# Antibody variants against a DNA ligase BRCT domain

The target is the BRCT domain of DNA ligase from Prochlorococcus marinus. The site spans its N-terminal segment, a charged helix with the loop and strand that follow, and its C-terminal helix and tail.

Target: QEKLQFSGKTFVITGTMPSLSRANLEELIEREGGKVNSSVSSKTNYLVAGEKPGNKLKKAKELGIKVINEQELMTLISN

Starting antibody Fv: VH: QVQLVQSGAEVKKPGASVKVSCKAFGYDFTEYVIHWVRQAPGQGLEWVGWIRIELDSTRYAQKFQGRVTMTRDTSISTAYMELSRLRSDDTAVYYCARAVRVGGRYKISWGQGTMVTVSS VL: DIQMTQSPSSVSASVGDRVTIACQASQYIFYSLNWYQQRPGKAPQLLIYKADRLASGVPSRFSGSGSGTDFTLTINSLQPEDFATYYCQQLFMSPHTFGGGTKLEIK

This is the structural model for those sequences.
Amino acid sequence: QEKLQFSGKTFVITGTMPSLSRANLEELIEREGGKVNSSVSSKTNYLVAGEKPGNKLKKAKELGIKVINEQELMTLISN
Amino acid sequence: QVQLVQSGAEVKKPGASVKVSCKAFGYDFTEYVIHWVRQAPGQGLEWVGWIRIELDSTRYAQKFQGRVTMTRDTSISTAYMELSRLRSDDTAVYYCARAVRVGGRYKISWGQGTMVTVSS
Amino acid sequence: DIQMTQSPSSVSASVGDRVTIACQASQYIFYSLNWYQQRPGKAPQLLIYKADRLASGVPSRFSGSGSGTDFTLTINSLQPEDFATYYCQQLFMSPHTFGGGTKLEIK
């Protein structure tokens, strides 16, 4: 049995997305086996960044965390 | 092989509650989402909700909000759906289901279904 | 709630035919759409996920297409085992609504 697409992956969401609400994003990620955390750490796999992402974007870049937007997330889910 | 085995048929009166179980075999229960779907006799499929087992987090269709509760007991690899204040239009087969990946593709494993009949 | 409109509600066809079933979402759902086959008395089985991805163990005569609001399931060269009811389901947001179903009958 293979794991779900985002099994073992952690996400942090920051800013406002063009079309998806935060609750909708969390559901999409969780359904694919991912976890959504409130803060960025060195163990974070993705930061999903929208408009006005604040200090989480800066911290993610400092830690080398992969930063993606709404469209990129939807593309990952499609694969 | 992944198997989901559901509890047996239930006959209930209006106003009662029913709790359907879904026991998982052949996989790590905690890493998955369990969906609940129902089908009234002769009708289409209707999504009831889902539970993320590891996080004990749930999402319910709004029409069931306040009447449905989805839980799990990880020690016996079992998910539950409880529906309260039953009425005749809750008569349906209730299925649990989970997605798995096999050879890089998705598949869904379904329970056998549990018939819940609500009659006065 | 997102409404899923499925057409036709039934179709009569012969073995070997090409059958196309449509599903329309009441709002943009990207590619977040599944197709299912259900035989009488059985649980549904996943055919297509993410609009166009073939599920494990599903024959290649099944294909899906579309994104956004308009989606299609195509069965090329219909086989006897394909006579069943087909449902689409959106998974973009809760509730994960199903279409009304399309019953495929032998002519």

H: and L: mark the antibody's heavy and light chains, numbered sequentially rather than by an antibody scheme, while target residues have no prefix. All structures and binding effects here are computed predictions, not laboratory measurements. Each design modifies the parent sequence, meaning the best so far, and only an improvement replaces it.

## H:A99P/L:S94G

Q: What does H:A99P/L:S94G do to the two CDR3 loops?

A: The pair is predicted to diminish binding. In the parent sequence, H:A99 grazes L4 and L:S94 hydrogen-bonds to E27. The variant has no reliable pose. Proline restricts the backbone and glycine removes a hydroxyl, so either could be responsible.

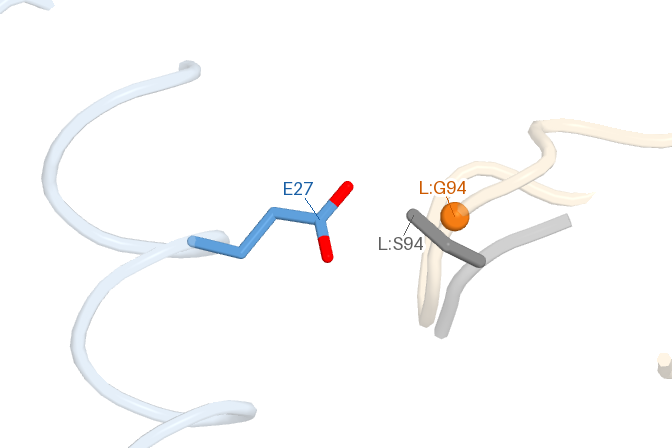
L:S94G beside target E27, with the old side chain gray, the new residue orange and the target blue. These views use one predicted model apiece and draw its polar contacts as dashes; the discussion ignores those that don't recur across predictions.

## H:V102I/L:H96F

Q: How does the more hydrophobic pair H:V102I/L:H96F fare?

A: It is expected to reduce affinity sharply. H:V102 only brushes Q1 and E2, whereas L:H96 hydrogen-bonds to E27. Phenylalanine cannot make that bond, a plausible cause, but no dependable complex emerges and the replacements are not separated.

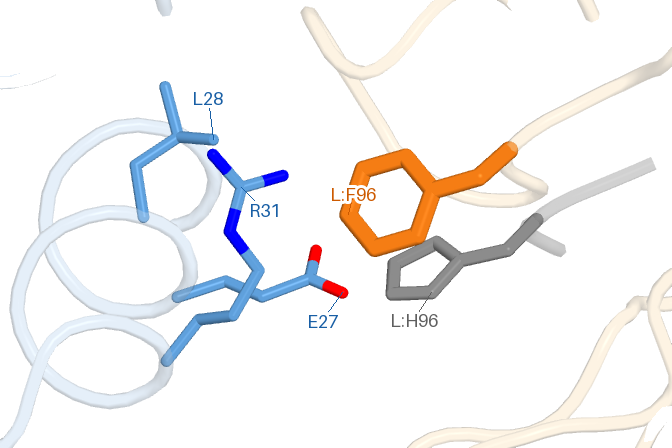
L:H96F with target E27, L28 and R31.

## L:F30Y

Q: What follows when L:F30Y adds a hydroxyl in CDR-L1?

A: This replacement is predicted to boost binding greatly, and it enters the parent sequence. Phenylalanine rests against M74. Tyrosine keeps that contact, extends across E70 and Q71, and hydrogen-bonds to E70, probably anchoring the ring on the helix. Elsewhere, H:Y32 gains a bond to the E2 backbone, L:N34 bonds to N79, and H:Y106 meets S78.

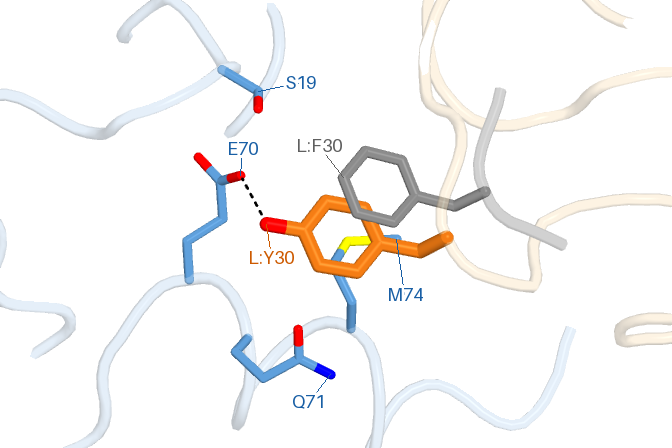
L:F30Y with target S19, E70, Q71 and M74.

## L:S32I

Q: What about L:S32I, further along the same loop?

A: It is predicted to be damaging. Serine skims M74, and isoleucine merely skims R31 and I77. Although L:Y31 and L:R53 gain contacts, H:Y106 leaves S78 and N79, and L:N34 loses its bond to N79. The branched side chain may shift the target's tail.

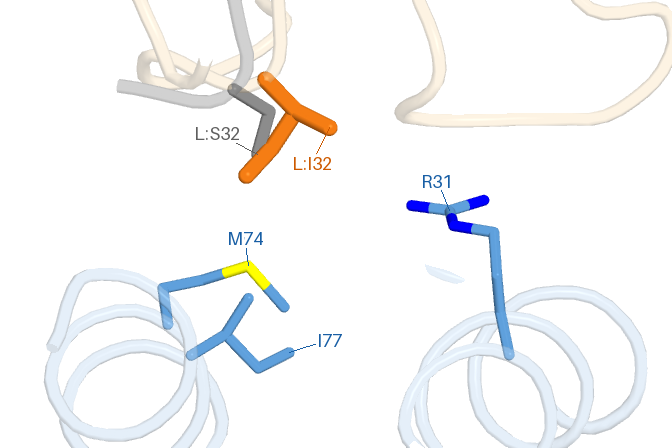
L:S32I with target R31, M74 and I77.

## H:E31K

Q: Does the CDR-H1 charge reversal H:E31K matter?

A: It is predicted to be tolerated, without gain, so the parent sequence stays. Glutamate's hydrogen bond to S7 gives way to lysine's faint contact with L4. Other changes may cancel out: H:R101 gains a bond to S78, for example, while H:E54 loses its salt bridge with K35.

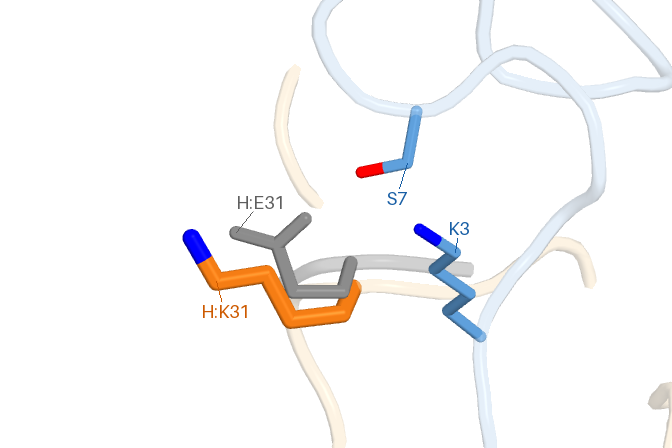
H:E31K with target K3 and S7.

## H:R52I

Q: What happens with H:R52I in CDR-H2?

A: The replacement is predicted to diminish binding severely. Arginine lies against G33 and hydrogen-bonds to the backbone of E30, G33 and G34, where the helix ends. Isoleucine's side chain has no donors for those carbonyls, which likely explains why the variant cannot be placed with confidence.

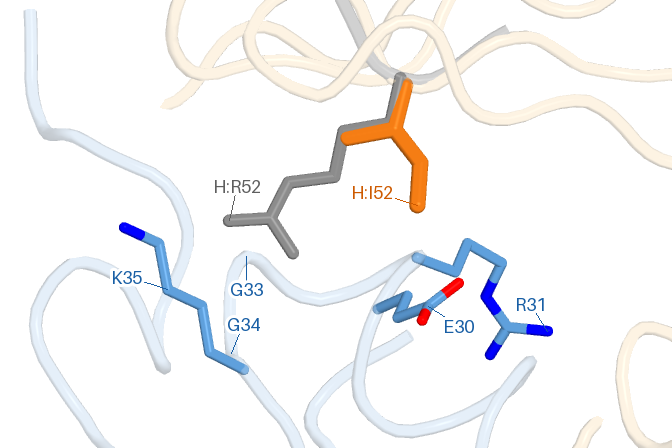
H:R52I laid onto the parent's pose, with target E30, R31, G33, G34 and K35.

## H:R52I/H:R101K

Q: And the combination H:R52I/H:R101K?

A: It is expected to reduce affinity greatly. In the parent sequence, H:R101 in CDR-H3 holds E2 through a salt bridge and a backbone hydrogen bond. The variant's pose is uncertain, and since H:R52I alone has a similar effect, we learn little about the lysine.

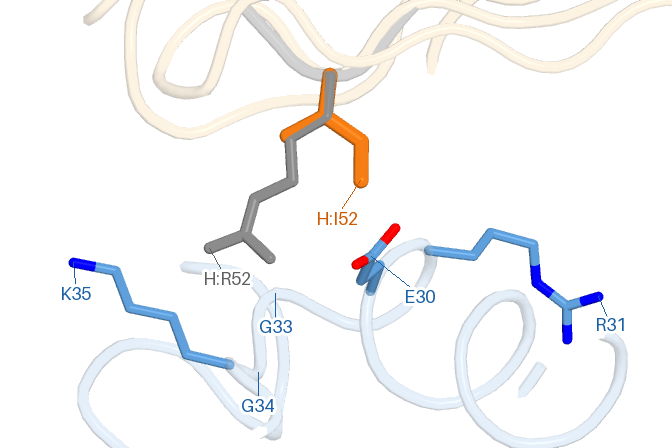
H:R52I from this pair, overlaid on the parent's pose near target E30, G33 and G34.

## H:E31G/L:S94G

Q: What comes of the two glycines in H:E31G/L:S94G?

A: Together they are predicted to be damaging. H:G31 loses the bond to S7 and only grazes L4, while L:G94 still reaches E27, now through its backbone. Lost side-chain bonds or looser loops could explain the cost, at either position.

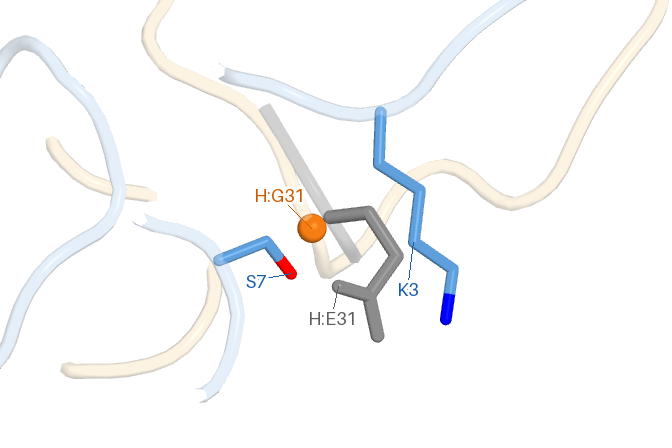
H:E31G with target K3 and S7.

## H:R52I/L:H96F

Q: How does H:R52I/L:H96F compare with the parent sequence?

A: It is predicted to diminish binding steeply. It removes both the arginine that grips the helix end and the histidine that bonds to E27 and leans on R31. No trustworthy pose results, and the known effect of H:R52I masks any contribution from L:H96F.

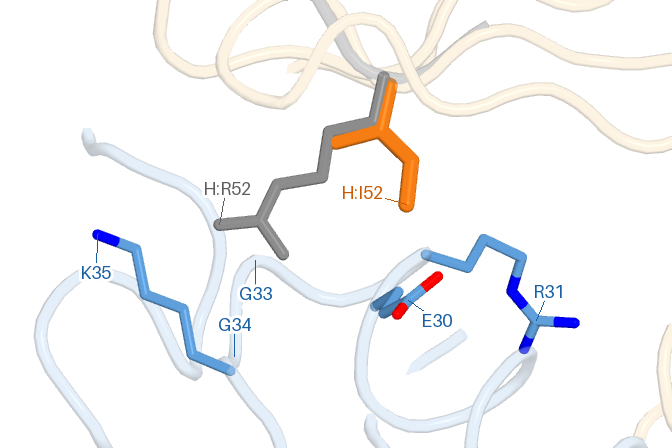
H:R52I from this design, superimposed on the parent's pose near target E30, G33 and G34.

## H:R98Y

Q: What does H:R98Y do at the base of CDR-H3?

A: It is predicted to be highly damaging. Both residues scarcely reach Q1, so direct contacts do not explain this. However, H:Y32 loses E2 and L4, and H:Y106 loses S78, suggesting that the arginine helps position the surrounding loops.

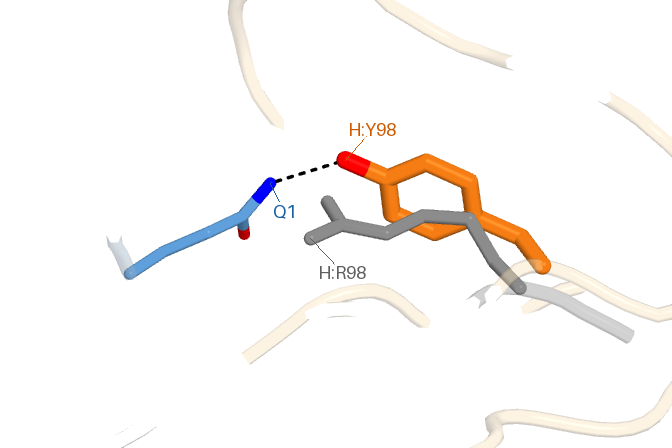
H:R98Y with target Q1.

## L:Y30F/L:P95D

Q: Where does the light-chain pair L:Y30F/L:P95D lead?

A: It is expected to reduce affinity markedly. The reversion removes the hydroxyl that bonds to E70, while L:P95 has no lasting target contact. Unlike the starting antibody, which also has L:F30, this design lacks a reliable pose, so the proline may be shaping CDR-L3.

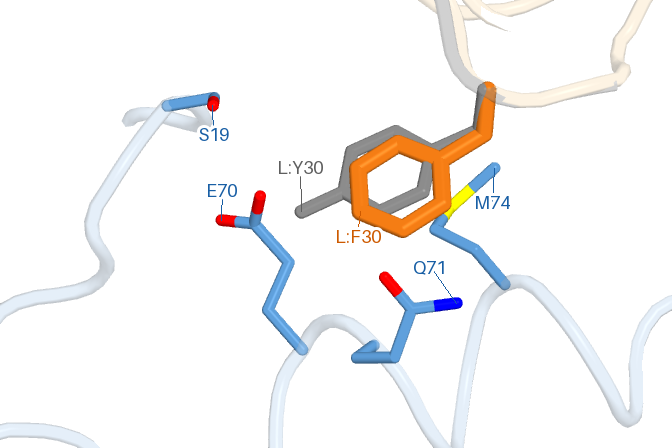
L:Y30F laid onto the parent's pose, with target S19, E70, Q71 and M74.

## H:Y106K

Q: What if H:Y106K trades a ring for a positive charge in CDR-H3?

A: This is expected to enhance affinity, and it is carried forward. Tyrosine bonds to E32 and sits against S78 and N79. Lysine lies along N79 and bonds to its backbone, so a flexible amine may suit the target's C-terminus. The gain comes despite lost contacts, including the salt bridge from H:E54 to K35.

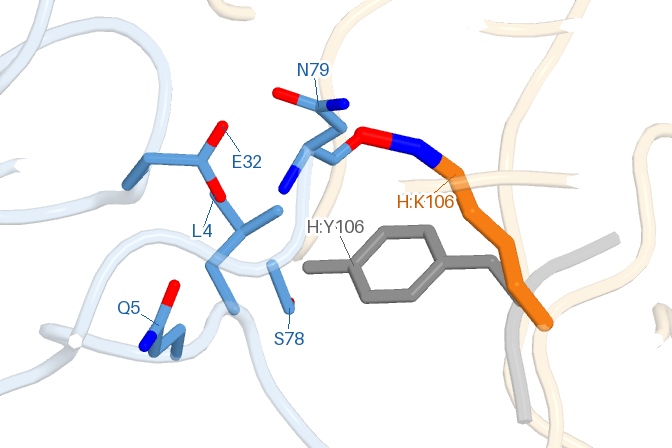
H:Y106K with target L4, Q5, E32, S78 and N79.

## H:W50R

Q: How does another ring-for-charge trade, H:W50R in CDR-H2, turn out?

A: It is predicted to be severely damaging. Tryptophan bonds to E27 and covers E27, E30 and R31, whereas the variant finds no convincing pose. Despite the nearby glutamates, arginine probably cannot replace that broad surface, and it may repel R31.

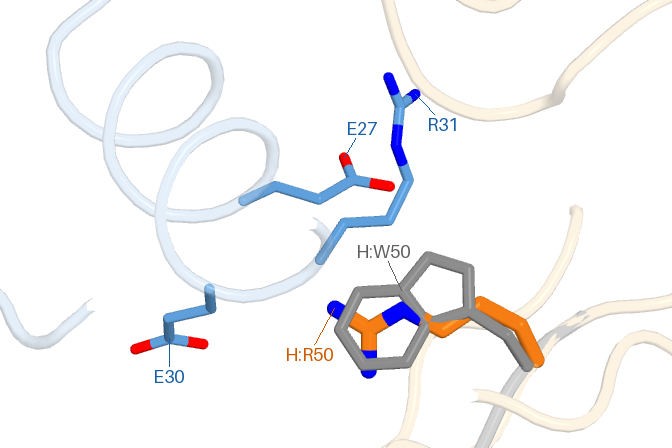
H:W50R overlaid on the parent's pose, with target E27, E30 and R31.

## H:R52E

Q: What does an acidic side chain do in H:R52E?

A: It is predicted to diminish binding drastically, leaving the pose unresolved. Like isoleucine, glutamate cannot donate arginine's hydrogen bonds to the E30, G33 and G34 backbone. The position appears to need donors, and polarity alone is not enough.

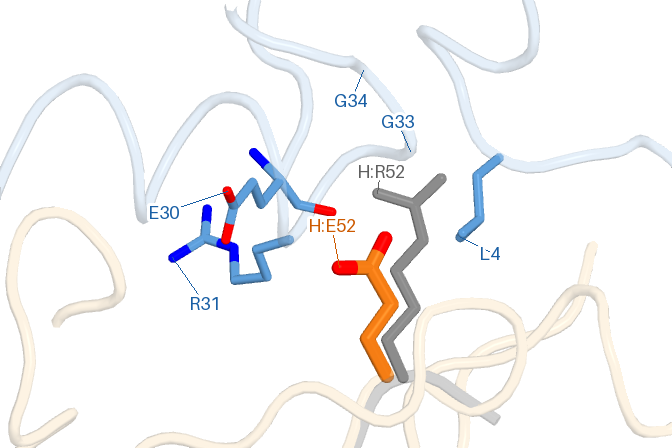
H:R52E laid onto the parent's pose, with target L4, E30, R31, G33 and G34.

## L:Y30W

Q: How does the larger ring of L:Y30W behave?

A: It is expected to reduce affinity. Tryptophan keeps Q71 and M74 but gives up the packing and hydrogen bond with E70. Tyrosine thus outranks both other rings tried, pointing to its well-placed hydroxyl.

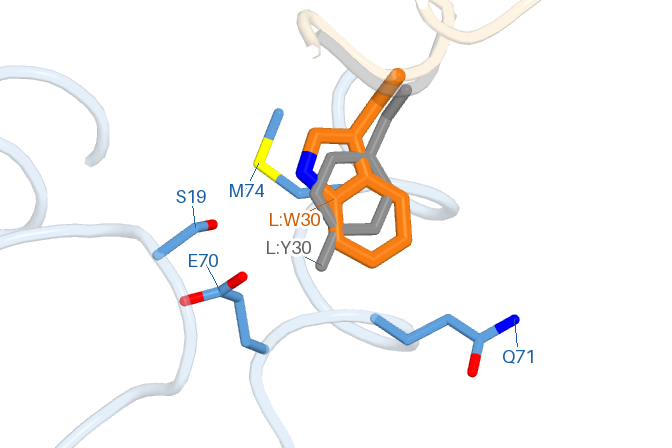
L:Y30W with target S19, E70, Q71 and M74.

## H:Y32M

Q: What is the effect of H:Y32M in CDR-H1?

A: It is predicted to be tolerated, and the parent sequence stands. Tyrosine bonds to the E2 backbone, while methionine makes no persistent target contact. That bond therefore seems dispensable.

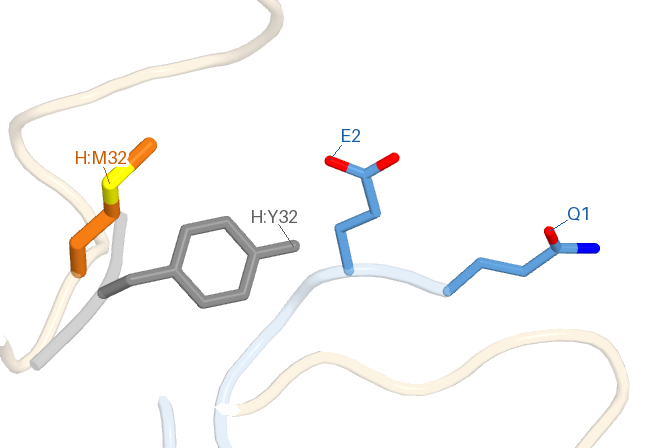
H:Y32M with target Q1 and E2.

## H:R101K

Q: What does H:R101K do by itself?

A: It is expected to leave affinity about unchanged and is not kept. Arginine forms a salt bridge with E2 and a hydrogen bond to S78, while lysine hardly touches Q1 and E2. Those arginine contacts apparently bring little net benefit.

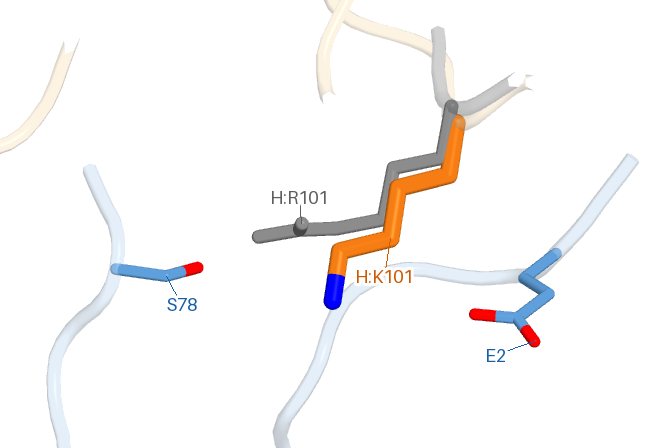
H:R101K with target E2 and S78.

## H:Y32N/H:R101M

Q: What happens when H:Y32N/H:R101M changes both positions?

A: The pair is predicted to be advantageous, and both replacements are kept. H:N32 gives up the E2 backbone bond and just brushes L4. H:M101 exchanges arginine's polar contacts for packing against Q5 and S78 and a backbone-to-backbone bond with K3. H:R98 now forms a salt bridge with E2 and H:E54 regains K35, though L:K50 loses its bond to I77. The target's N-terminus may settle better, but neither replacement can be credited alone.

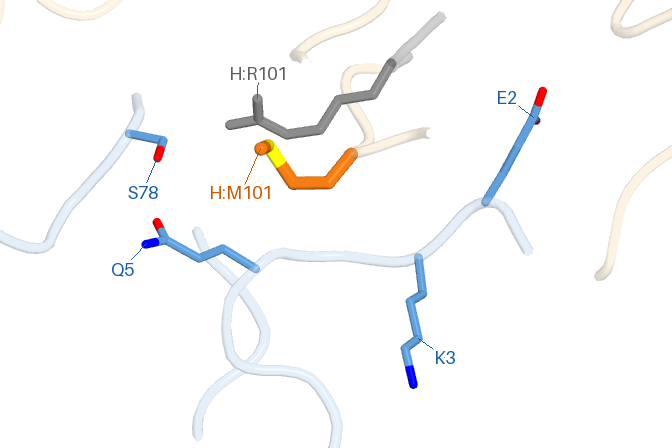
H:R101M with target E2, K3, Q5 and S78.

## What the target wants

The best design carries L:F30Y/H:Y106K/H:Y32N/H:R101M and is predicted to bind far better than the start.

Final sequence: VH: QVQLVQSGAEVKKPGASVKVSCKAFGYDFTENVIHWVRQAPGQGLEWVGWIRIELDSTRYAQKFQGRVTMTRDTSISTAYMELSRLRSDDTAVYYCARAVMVGGRKKISWGQGTMVTVSS VL: DIQMTQSPSSVSASVGDRVTIACQASQYIYYSLNWYQQRPGKAPQLLIYKADRLASGVPSRFSGSGSGTDFTLTINSLQPEDFATYYCQQLFMSPHTFGGGTKLEIK

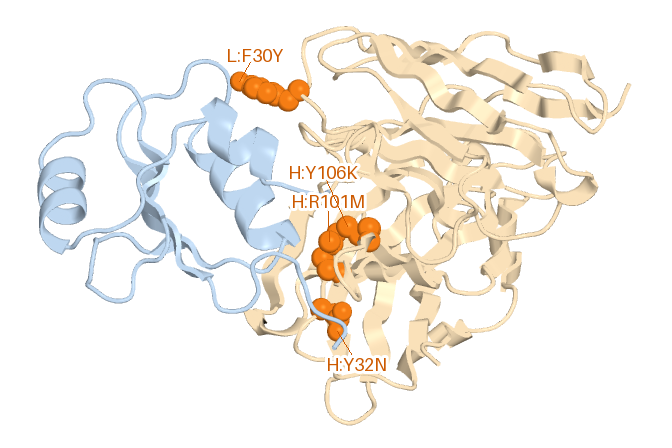
The final complex, with the target pale blue, the antibody pale orange and the changed side chains as orange spheres.

At the charged helix, the predictions favor a broad aromatic at H:W50 and arginine's donors at H:R52. L:S94 and L:H96 add hydrogen bonds to E27 and R31 respectively in the final model, though neither is changed alone. At the C-terminal helix they favor L:Y30, whose ring covers M74 while its hydroxyl reaches E70. Beside the tail they favor H:K106, which ends up against N79 and paired with E32.

Near the N-terminus, H:E31, H:Y32 and H:R101 each tolerate a replacement, and H:N32 with H:M101 is the preferred combination. The predictions argue against removing donors that face the charged helix, putting arginine in place of H:W50, adding branched bulk at L:S32, or introducing the paired glycines. They also favor keeping H:R98, and possibly L:P95, since a residue with little target contact may still hold a loop in place.